The binder covered a stretch of strands and loops on a DUF4313 domain-containing protein from Bacillota, where aromatic and sulfur-containing side chains lie among acidic ones. All structures and binding effects described here came from computer models, not from measurements.

Target sequence: MKEQPILGYDWEMGHEEIKLEIGTYYTGKGLYIGMLAKEDGVWESFSDLTVNLPFERSDVHEAFIQDFGSKEKLKFIQEHKLGKILPERGHSGFCTYAKVAFDLKRLEELDPEGMKRFYKDHPELEEQSQVPKKKKRNQMER

Starting design, an 86-residue minibinder: SKPMKLVNVARRLFKELHDGADPEDILEEFQEVLKALGFSPEKQALVMSHMRFSIEKLKGIKDPMLFQEFANKSGLAIARLAFLGN

The predicted pose of the binder on its target:
């Protein structure tokens, strides 16, 4: 079994070594990207890269970026070539959120099992997958 | 990361404050989190003082966007005080 690539993430409190956790938000079936960091030998949730805005329009490969640490998260996205920052923004109340068009093939390299689950939740994308489909039972929520 | 865990807890509690939770219940829960993370009583007192200050300021903010901005900055400040202060 191939180990997932580890990606560097810098924020005000230091440097973290991150594995991506990719899935599908329950409400709206949008792209979920979480960030796992190793704590005492165990990979556990560190922060979410994305935020769920189910009433905002997005294509299947697009997602909104969490407001906490947004600058650092956008830098992380660009440094690791995860996607392209789009000009439109999402809204929830008075807050705005950056929007990113993610490179799904790049995401497959970084979390192939998560992307298998994502493709199963979006059959319209099945033809573009580089990995076999697996049944998906997980739910993600912001 | 222990700093991000503390940020996440603080931000969740600030959201509960916005949603009408009793500030003293929030402070009590936050104290228990600091104990569980292993901070000394002296560090706990210092961090709790800042948490109380943050709660008082947040109660005066009506604008949801300003509330969110202050809450995020306060969470980060609390983490800095807990893990980098002094």
């Amino acid at each position: 079994m191939k180990e997932q690539p580890i990606l560097g993430y810098d924020w005000e409190m230091g440097h973290e070594e991150i594995k991506l956790e990719i899935g599908t938000y329950y409400t709206g079936k949008g792209l979920y990207i979480g960030m796992l960091a190793k704590e005492d030998g165990v990979w556990e949730s560190f922060s979410d890269l994305t935020v769920n805005l189910p009433f905002e329009r997005s294509d299947v490969h697009e997602a909104f970026i969490q407001d906490f640490g947004s600058k650092e998260k956008l830098k992380f996205i660009q440094e690791h070539k995860l996607g392209k920052i789009l000009p439109e923004r999402g809204h929830s109340g008075f807050c705005t959120y950056a929007k990113v068009a993610f490179d799904l093939k790049r995401l497959e390299e970084l979390d192939p099992e998560g992307m298998k689950r994502f493709y199963k939740d979006h059959p319209e994308l099945e033809e573009q997958s580089q990995v076999p489909k697996k049944k998906k039972r997980n739910q993600m929520e912001r | 990361s222990k700093p991000m865990k503390l940020v996440n807890v603080a931000r969740r509690l600030f959201k509960e404050l916005h949603d009408g939770a009793d500030p003293e219940d929030i402070l009590e829960e936050f104290q228990e989190v600091l104990k569980a993370l292993g901070f000394s009583p002296e560090k706990q007192a210092l961090v709790m003082s800042h948490m109380r200050f943050s709660i008082e300021k947040l109660k005066g903010i009506k604008d949801p966007m300003l509330f969110q901005e202050f809450a995020n900055k306060s969470g980060l400040a609390i983490a800095r005080l807990a893990f980098l202060g002094n």

The binder's helix 1 lay against target Trp11, Phe46 and Phe68, while helix 4 reached from target Met13 to Phe94. This design was the first lead.

In round 1, N72K/L76Q/F83L brought a steep decline in predicted affinity. In helix 4, binder Asn72 had hydrogen-bonded to target Asp67 and touched Phe68, while binder Leu76 and Phe83 had rested on target Met13. The variant could not be placed reliably, and no single edit could be blamed.

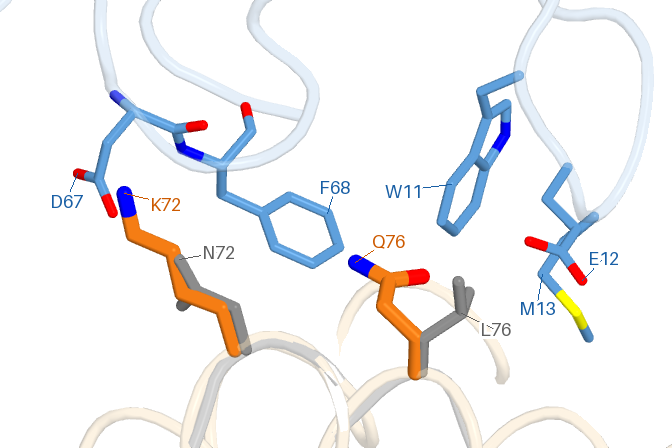
L76Q and N72K, overlaid on the earlier pose near target Met13, Asp67 and Phe68, with old side chains gray, new ones orange and target residues blue. These views use one predicted model apiece and draw its polar contacts as dashes; only those that persist from model to model count as bonds in the text.

In round 2, the computed outcome for N8I was a wash against the current lead. In helix 1, Asn8 had only grazed target Phe46, whereas isoleucine met Glu39, Glu44 and Phe46. However, the pose shifted and binder Lys5 lost its salt bridge to target Glu44, so gains and losses may have cancelled. The edit was not kept.

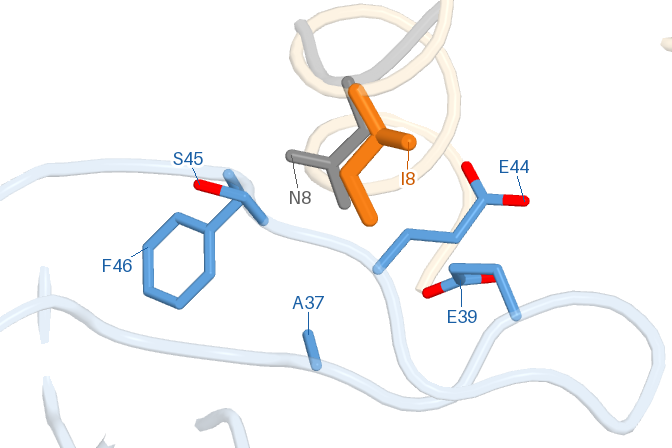
N8I near target Glu39, Glu44 and Phe46, with the old binder overlaid on the new pose.

Round 3 tested K2M/R80S, which was predicted to bind far worse than the current lead. Binder Lys2 had scarcely reached the target, but Arg80 in helix 4 had formed a salt bridge with target Glu12. Serine cannot supply that charge, a possible reason why no dependable pose emerged.

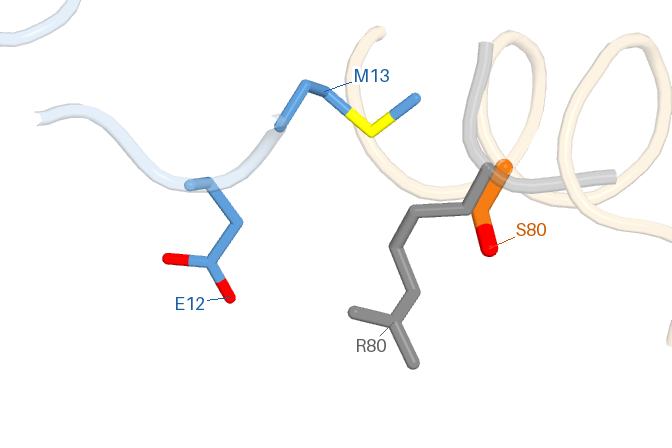
R80S beside target Glu12 and Met13.

With M4L/Q68N in round 4, binding was expected to be severely compromised. Binder Met4 had nestled among target Trp11, Phe46 and Phe68, and binder Gln68 in helix 4 had hydrogen-bonded to target Asp67. Leucine's branching or asparagine's shorter reach may have fitted poorly, but the pose was too uncertain to tell.

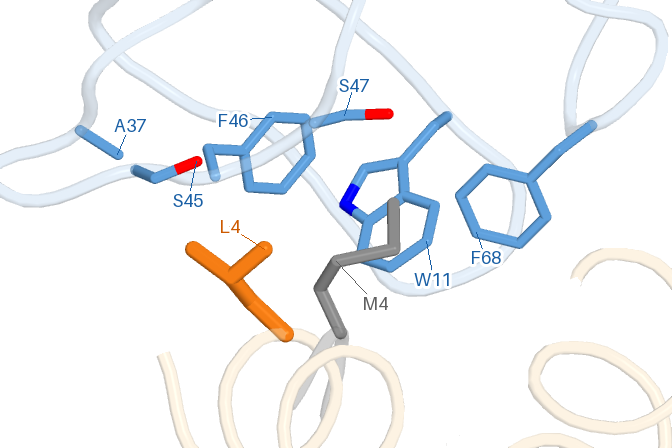
M4L among target Trp11, Phe46 and Phe68.

In round 5, M65L/Q68E lowered predicted affinity, and the variant's placement was uncertain. Binder Met65 in helix 4 had only brushed target Phe94 and Cys95. Glutamate at binder position 68 would put a negative charge near target Asp67, which may have repelled it.

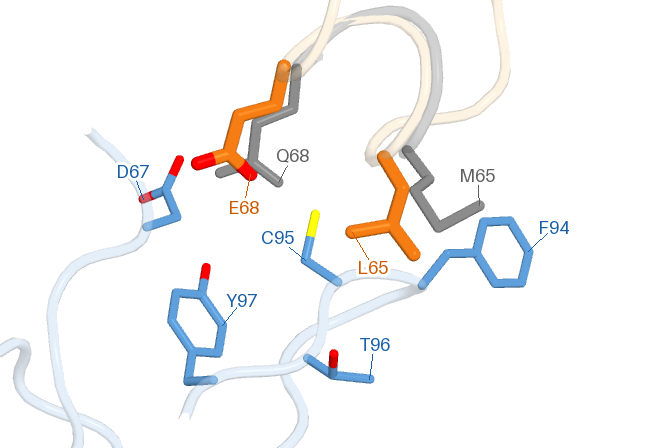
M65L and Q68E, overlaid on the earlier pose near target Asp67, Phe94 and Cys95.

The modelled result of S1R/M4Q in round 6 was a heavy loss. Ser1, at the binder's N-terminus, had hydrogen-bonded to target Glu16 and Glu39. The edits crowded that spot with arginine and offered the target's aromatic rings a polar amide in place of methionine. Either could explain the lack of a settled pose.

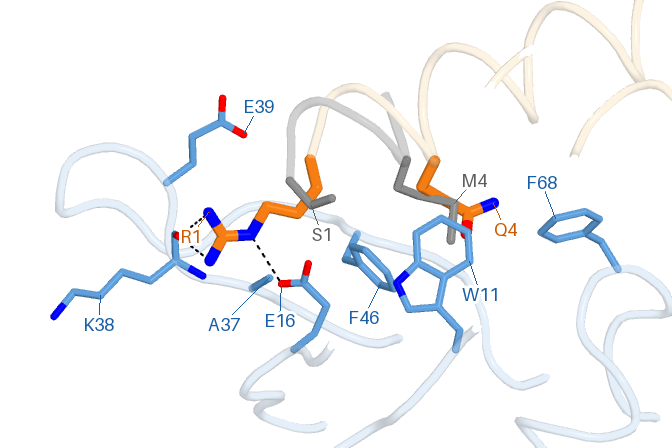
S1R and M4Q near target Trp11, Glu16, Glu39 and Phe46.

Round 7 introduced M4A/V7L, which was predicted to bind better and became the current lead. In helix 1, Ala4 retained only the contact with target Phe46, while Leu7 met Trp11 and Phe68 as valine had. The pose shifted: binder Lys5 exchanged target Glu44 for Asp40, and binder Asn8 hydrogen-bonded to the backbone of target Ser45. Pairing a smaller side chain with a larger one a turn away may have seated the helix better.

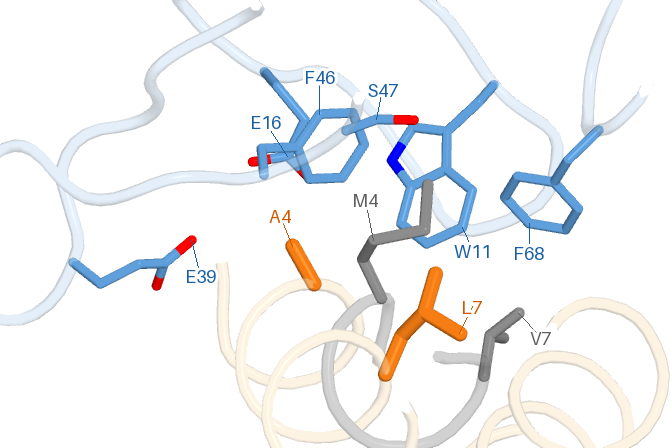
M4A and V7L against target Trp11, Phe46 and Phe68.

In round 8, P3F/Q68Y/N72L was expected to weaken binding sharply, and it yielded no trustworthy pose. Binder Pro3 had touched target Met13, binder Gln68 had by then hydrogen-bonded to target Gln66, and binder Asn72 had adjoined target Phe68. The added rings may have been too bulky.

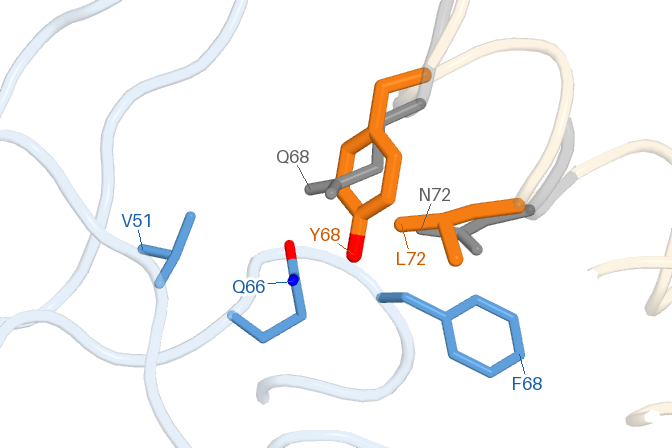
Q68Y and N72L, overlaid on the earlier pose near target Gln66 and Phe68.

In round 9, predicted affinity for L76V/L84Y fell below that of the current lead. In helix 4, Leu76 had spanned target Glu12 and Phe68, but the shorter valine reached only Phe68. Binder Tyr84 kept leucine's contact with target Met13, so lost reach at position 76 was a plausible cause.

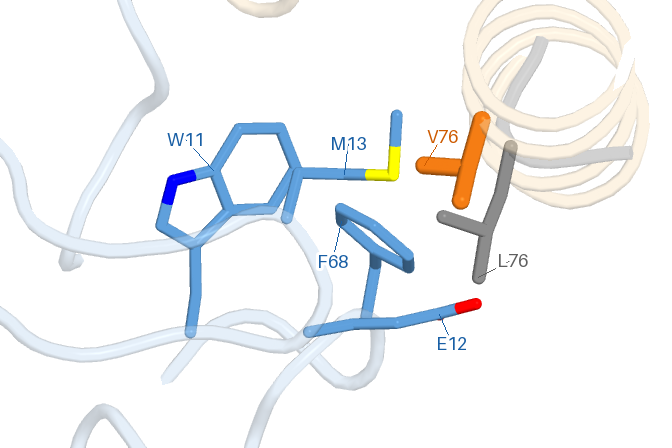
L76V near target Glu12 and Phe68.

For S1E in round 10, the computed outcome was a large loss. Binder Ser1 had hydrogen-bonded to target Glu16 and Glu39, and the variant had no reliable pose. Bringing a carboxylate to these acidic residues probably replaced favorable bonding with repulsion.

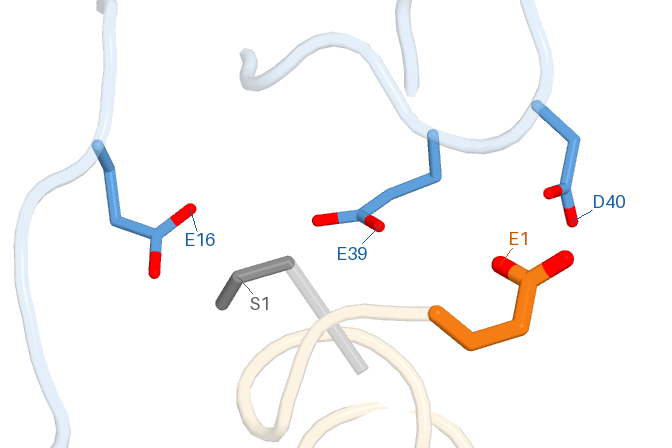
S1E, overlaid on the earlier pose near target Glu16, Glu39 and Asp40.

The L76T variant of round 11 was predicted to bind worse than the current lead. Like valine, threonine kept target Phe68 but missed Glu12, again suggesting that a short, branched side chain was inadequate. Binder Arg11 gained a salt bridge to target Asp48, while binder Lys5 lost its own to target Asp40.

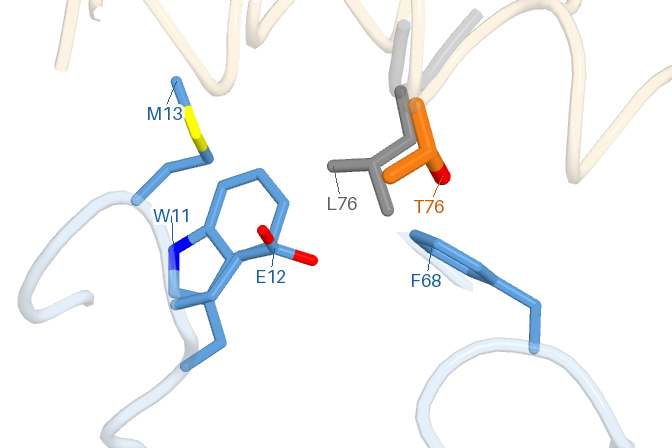
L76T near target Glu12 and Phe68.

With A4Q/L84V in round 12, modelled binding was badly impaired. Binder Ala4 had sat against target Phe46, and binder Leu84 against target Met13. Glutamine may have crowded the first contact, or valine fallen short of the second, but no firm pose was available to decide.

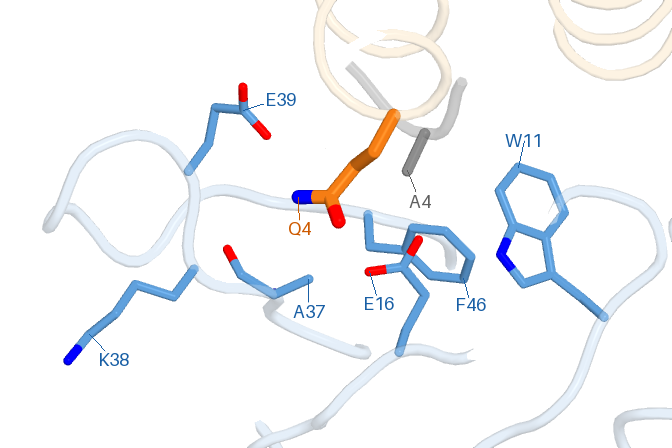
A4Q near target Trp11, Glu16 and Phe46.

In round 13, E69S raised predicted affinity and was carried forward. In helix 4, Glu69 had leaned on target Cys95, whereas serine hydrogen-bonded to target Asp67. A neutral hydroxyl plausibly suited that acidic neighbor better. Binder Asn8 also moved its hydrogen bond from the backbone of target Ser45 to that of Phe46.

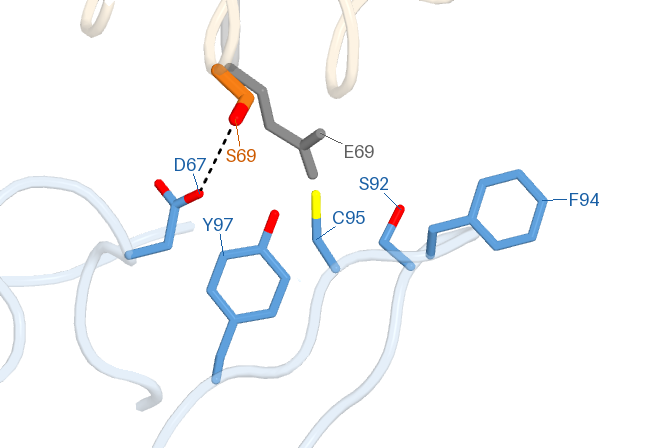
E69S near target Asp67 and Cys95.

Round 14 repeated L76T on the new lead, and the predicted loss was large. Threonine again touched target Phe68 without reaching Glu12. The contacts did not explain why the penalty was greater this time.

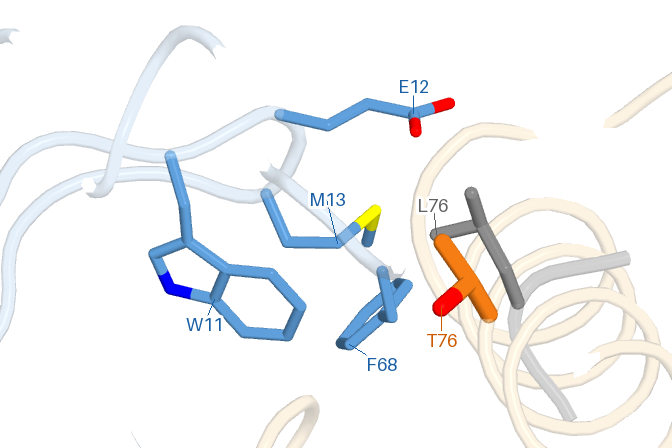
L76T beside target Glu12, Met13 and Phe68.

In round 15, S1D/L7R/F83A was computed to bind far worse than the current lead, with no credible pose. Binder Phe83 had hardly met target Met13. The other edits looked costlier: binder Asp1 brought an acid toward target Glu16, and binder Arg7 put a charge where leucine had lain against target Trp11 and Phe68.

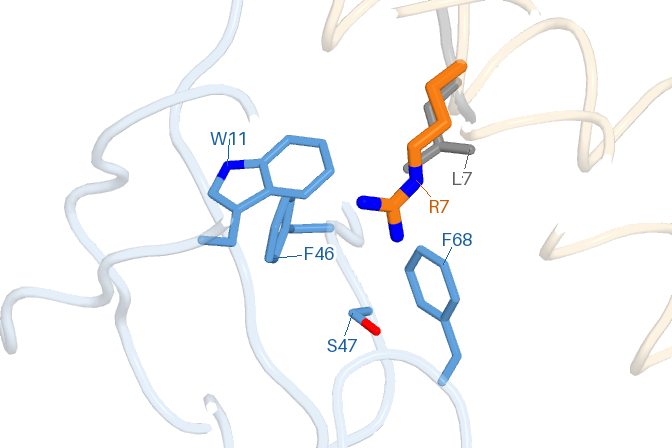
L7R, overlaid on the earlier pose among target Trp11, Phe46 and Phe68.

With P3A/A4K in round 16, binding was expected to suffer greatly, and the pose was unresolved. In helix 1, Pro3 had contacted target Met13 and Ala4 had contacted target Phe46. Lysine may have been too long for the latter site, though the loss of proline could also have mattered.

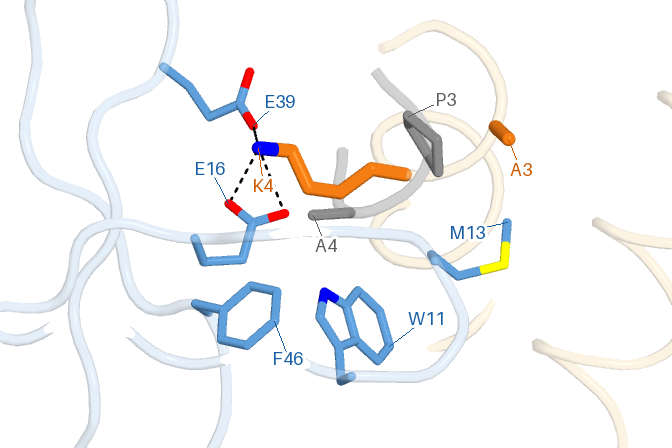
P3A and A4K near target Met13 and Phe46.

In round 17, M65L/S69E/A79L improved predicted affinity and supplied the next lead. In helix 4, Leu65 met target Leu53, where methionine had met Tyr97. The restored Glu69 gave up serine's bond to target Asp67, but touched Cys95 and hydrogen-bonded to Tyr97. Binder Ala79 had barely reached target Met13, while leucine covered both Trp11 and Met13. Broader hydrophobic contact probably helped, although no edit was isolated.

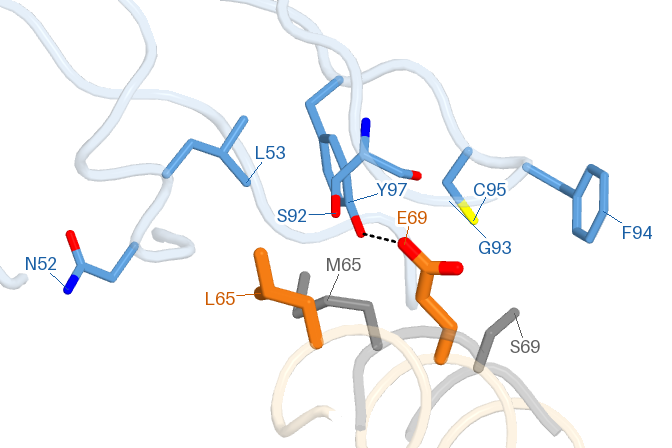
M65L and S69E near target Leu53, Cys95 and Tyr97.

The computed outcome for N8I/G75L/L81I in round 18 was a gain, and the edits were kept. Binder Ile8 traded asparagine's hydrogen bond to the backbone of target Ser45 for contacts with Glu39, Glu44 and Phe46, and binder Arg11 bonded to that backbone instead. In helix 4, Leu75 only skimmed target Phe68 and position 81 still made no lasting contact, though replacing glycine may have steadied the helix. N8I alone had been neutral earlier, so the gain may have depended on the accompanying edits or the changed lead.

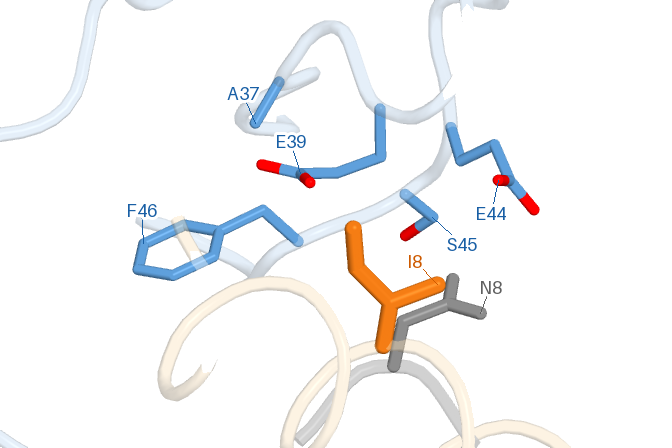
N8I against target Glu39, Glu44 and Phe46.

This design was the best overall, with a confidently modelled interface and far better predicted binding than the start. It carried M4A/V7L/N8I/M65L/G75L/A79L/L81I.

Final sequence: SKPAKLLIVARRLFKELHDGADPEDILEEFQEVLKALGFSPEKQALVMSHMRFSIEKLKGIKDPLLFQEFANKSLLAILRIAFLGN

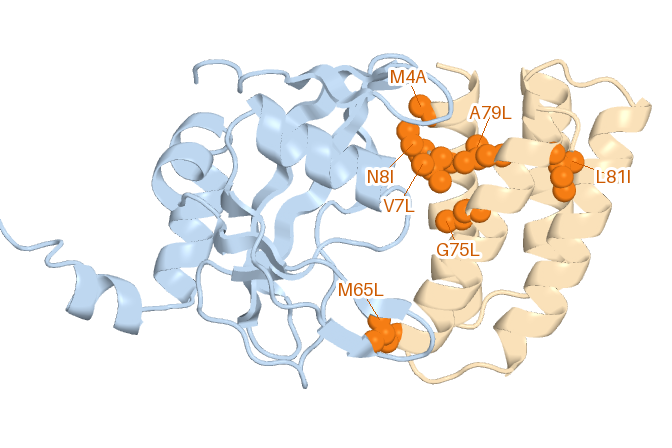
The final complex, with the target pale blue, the binder pale orange and side chains that differ from the start as orange spheres.

The predictions favored hydrophobic cover for target Trp11, Met13, Phe46 and Phe68, supplied by binder Pro3, a small Ala4, and the larger Leu7, Ile8, Leu79 and Leu84. Around this patch, the best model paired binder Lys5 with target Asp40 and Glu44, binder Arg11 with target Asp48, and binder Arg80 with target Glu12, while binder Ser1 hydrogen-bonded to target Glu16. Farther along, binder Leu65 met target Leu53, and the amides of binder Gln68 and Asn72 bonded to target Gln66. At binder position 69, serine was favored in one setting and glutamate accompanied a gain in another.

The predictions most clearly disfavored an acid at binder position 1 and a short, branched replacement for Leu76, even though that leucine was not a main contact in the final model. Long polar side chains at binder position 4, arginine at 7, replacements for Gln68 and removal of the charge at 80 also appeared best avoided, although these were tested only alongside other edits.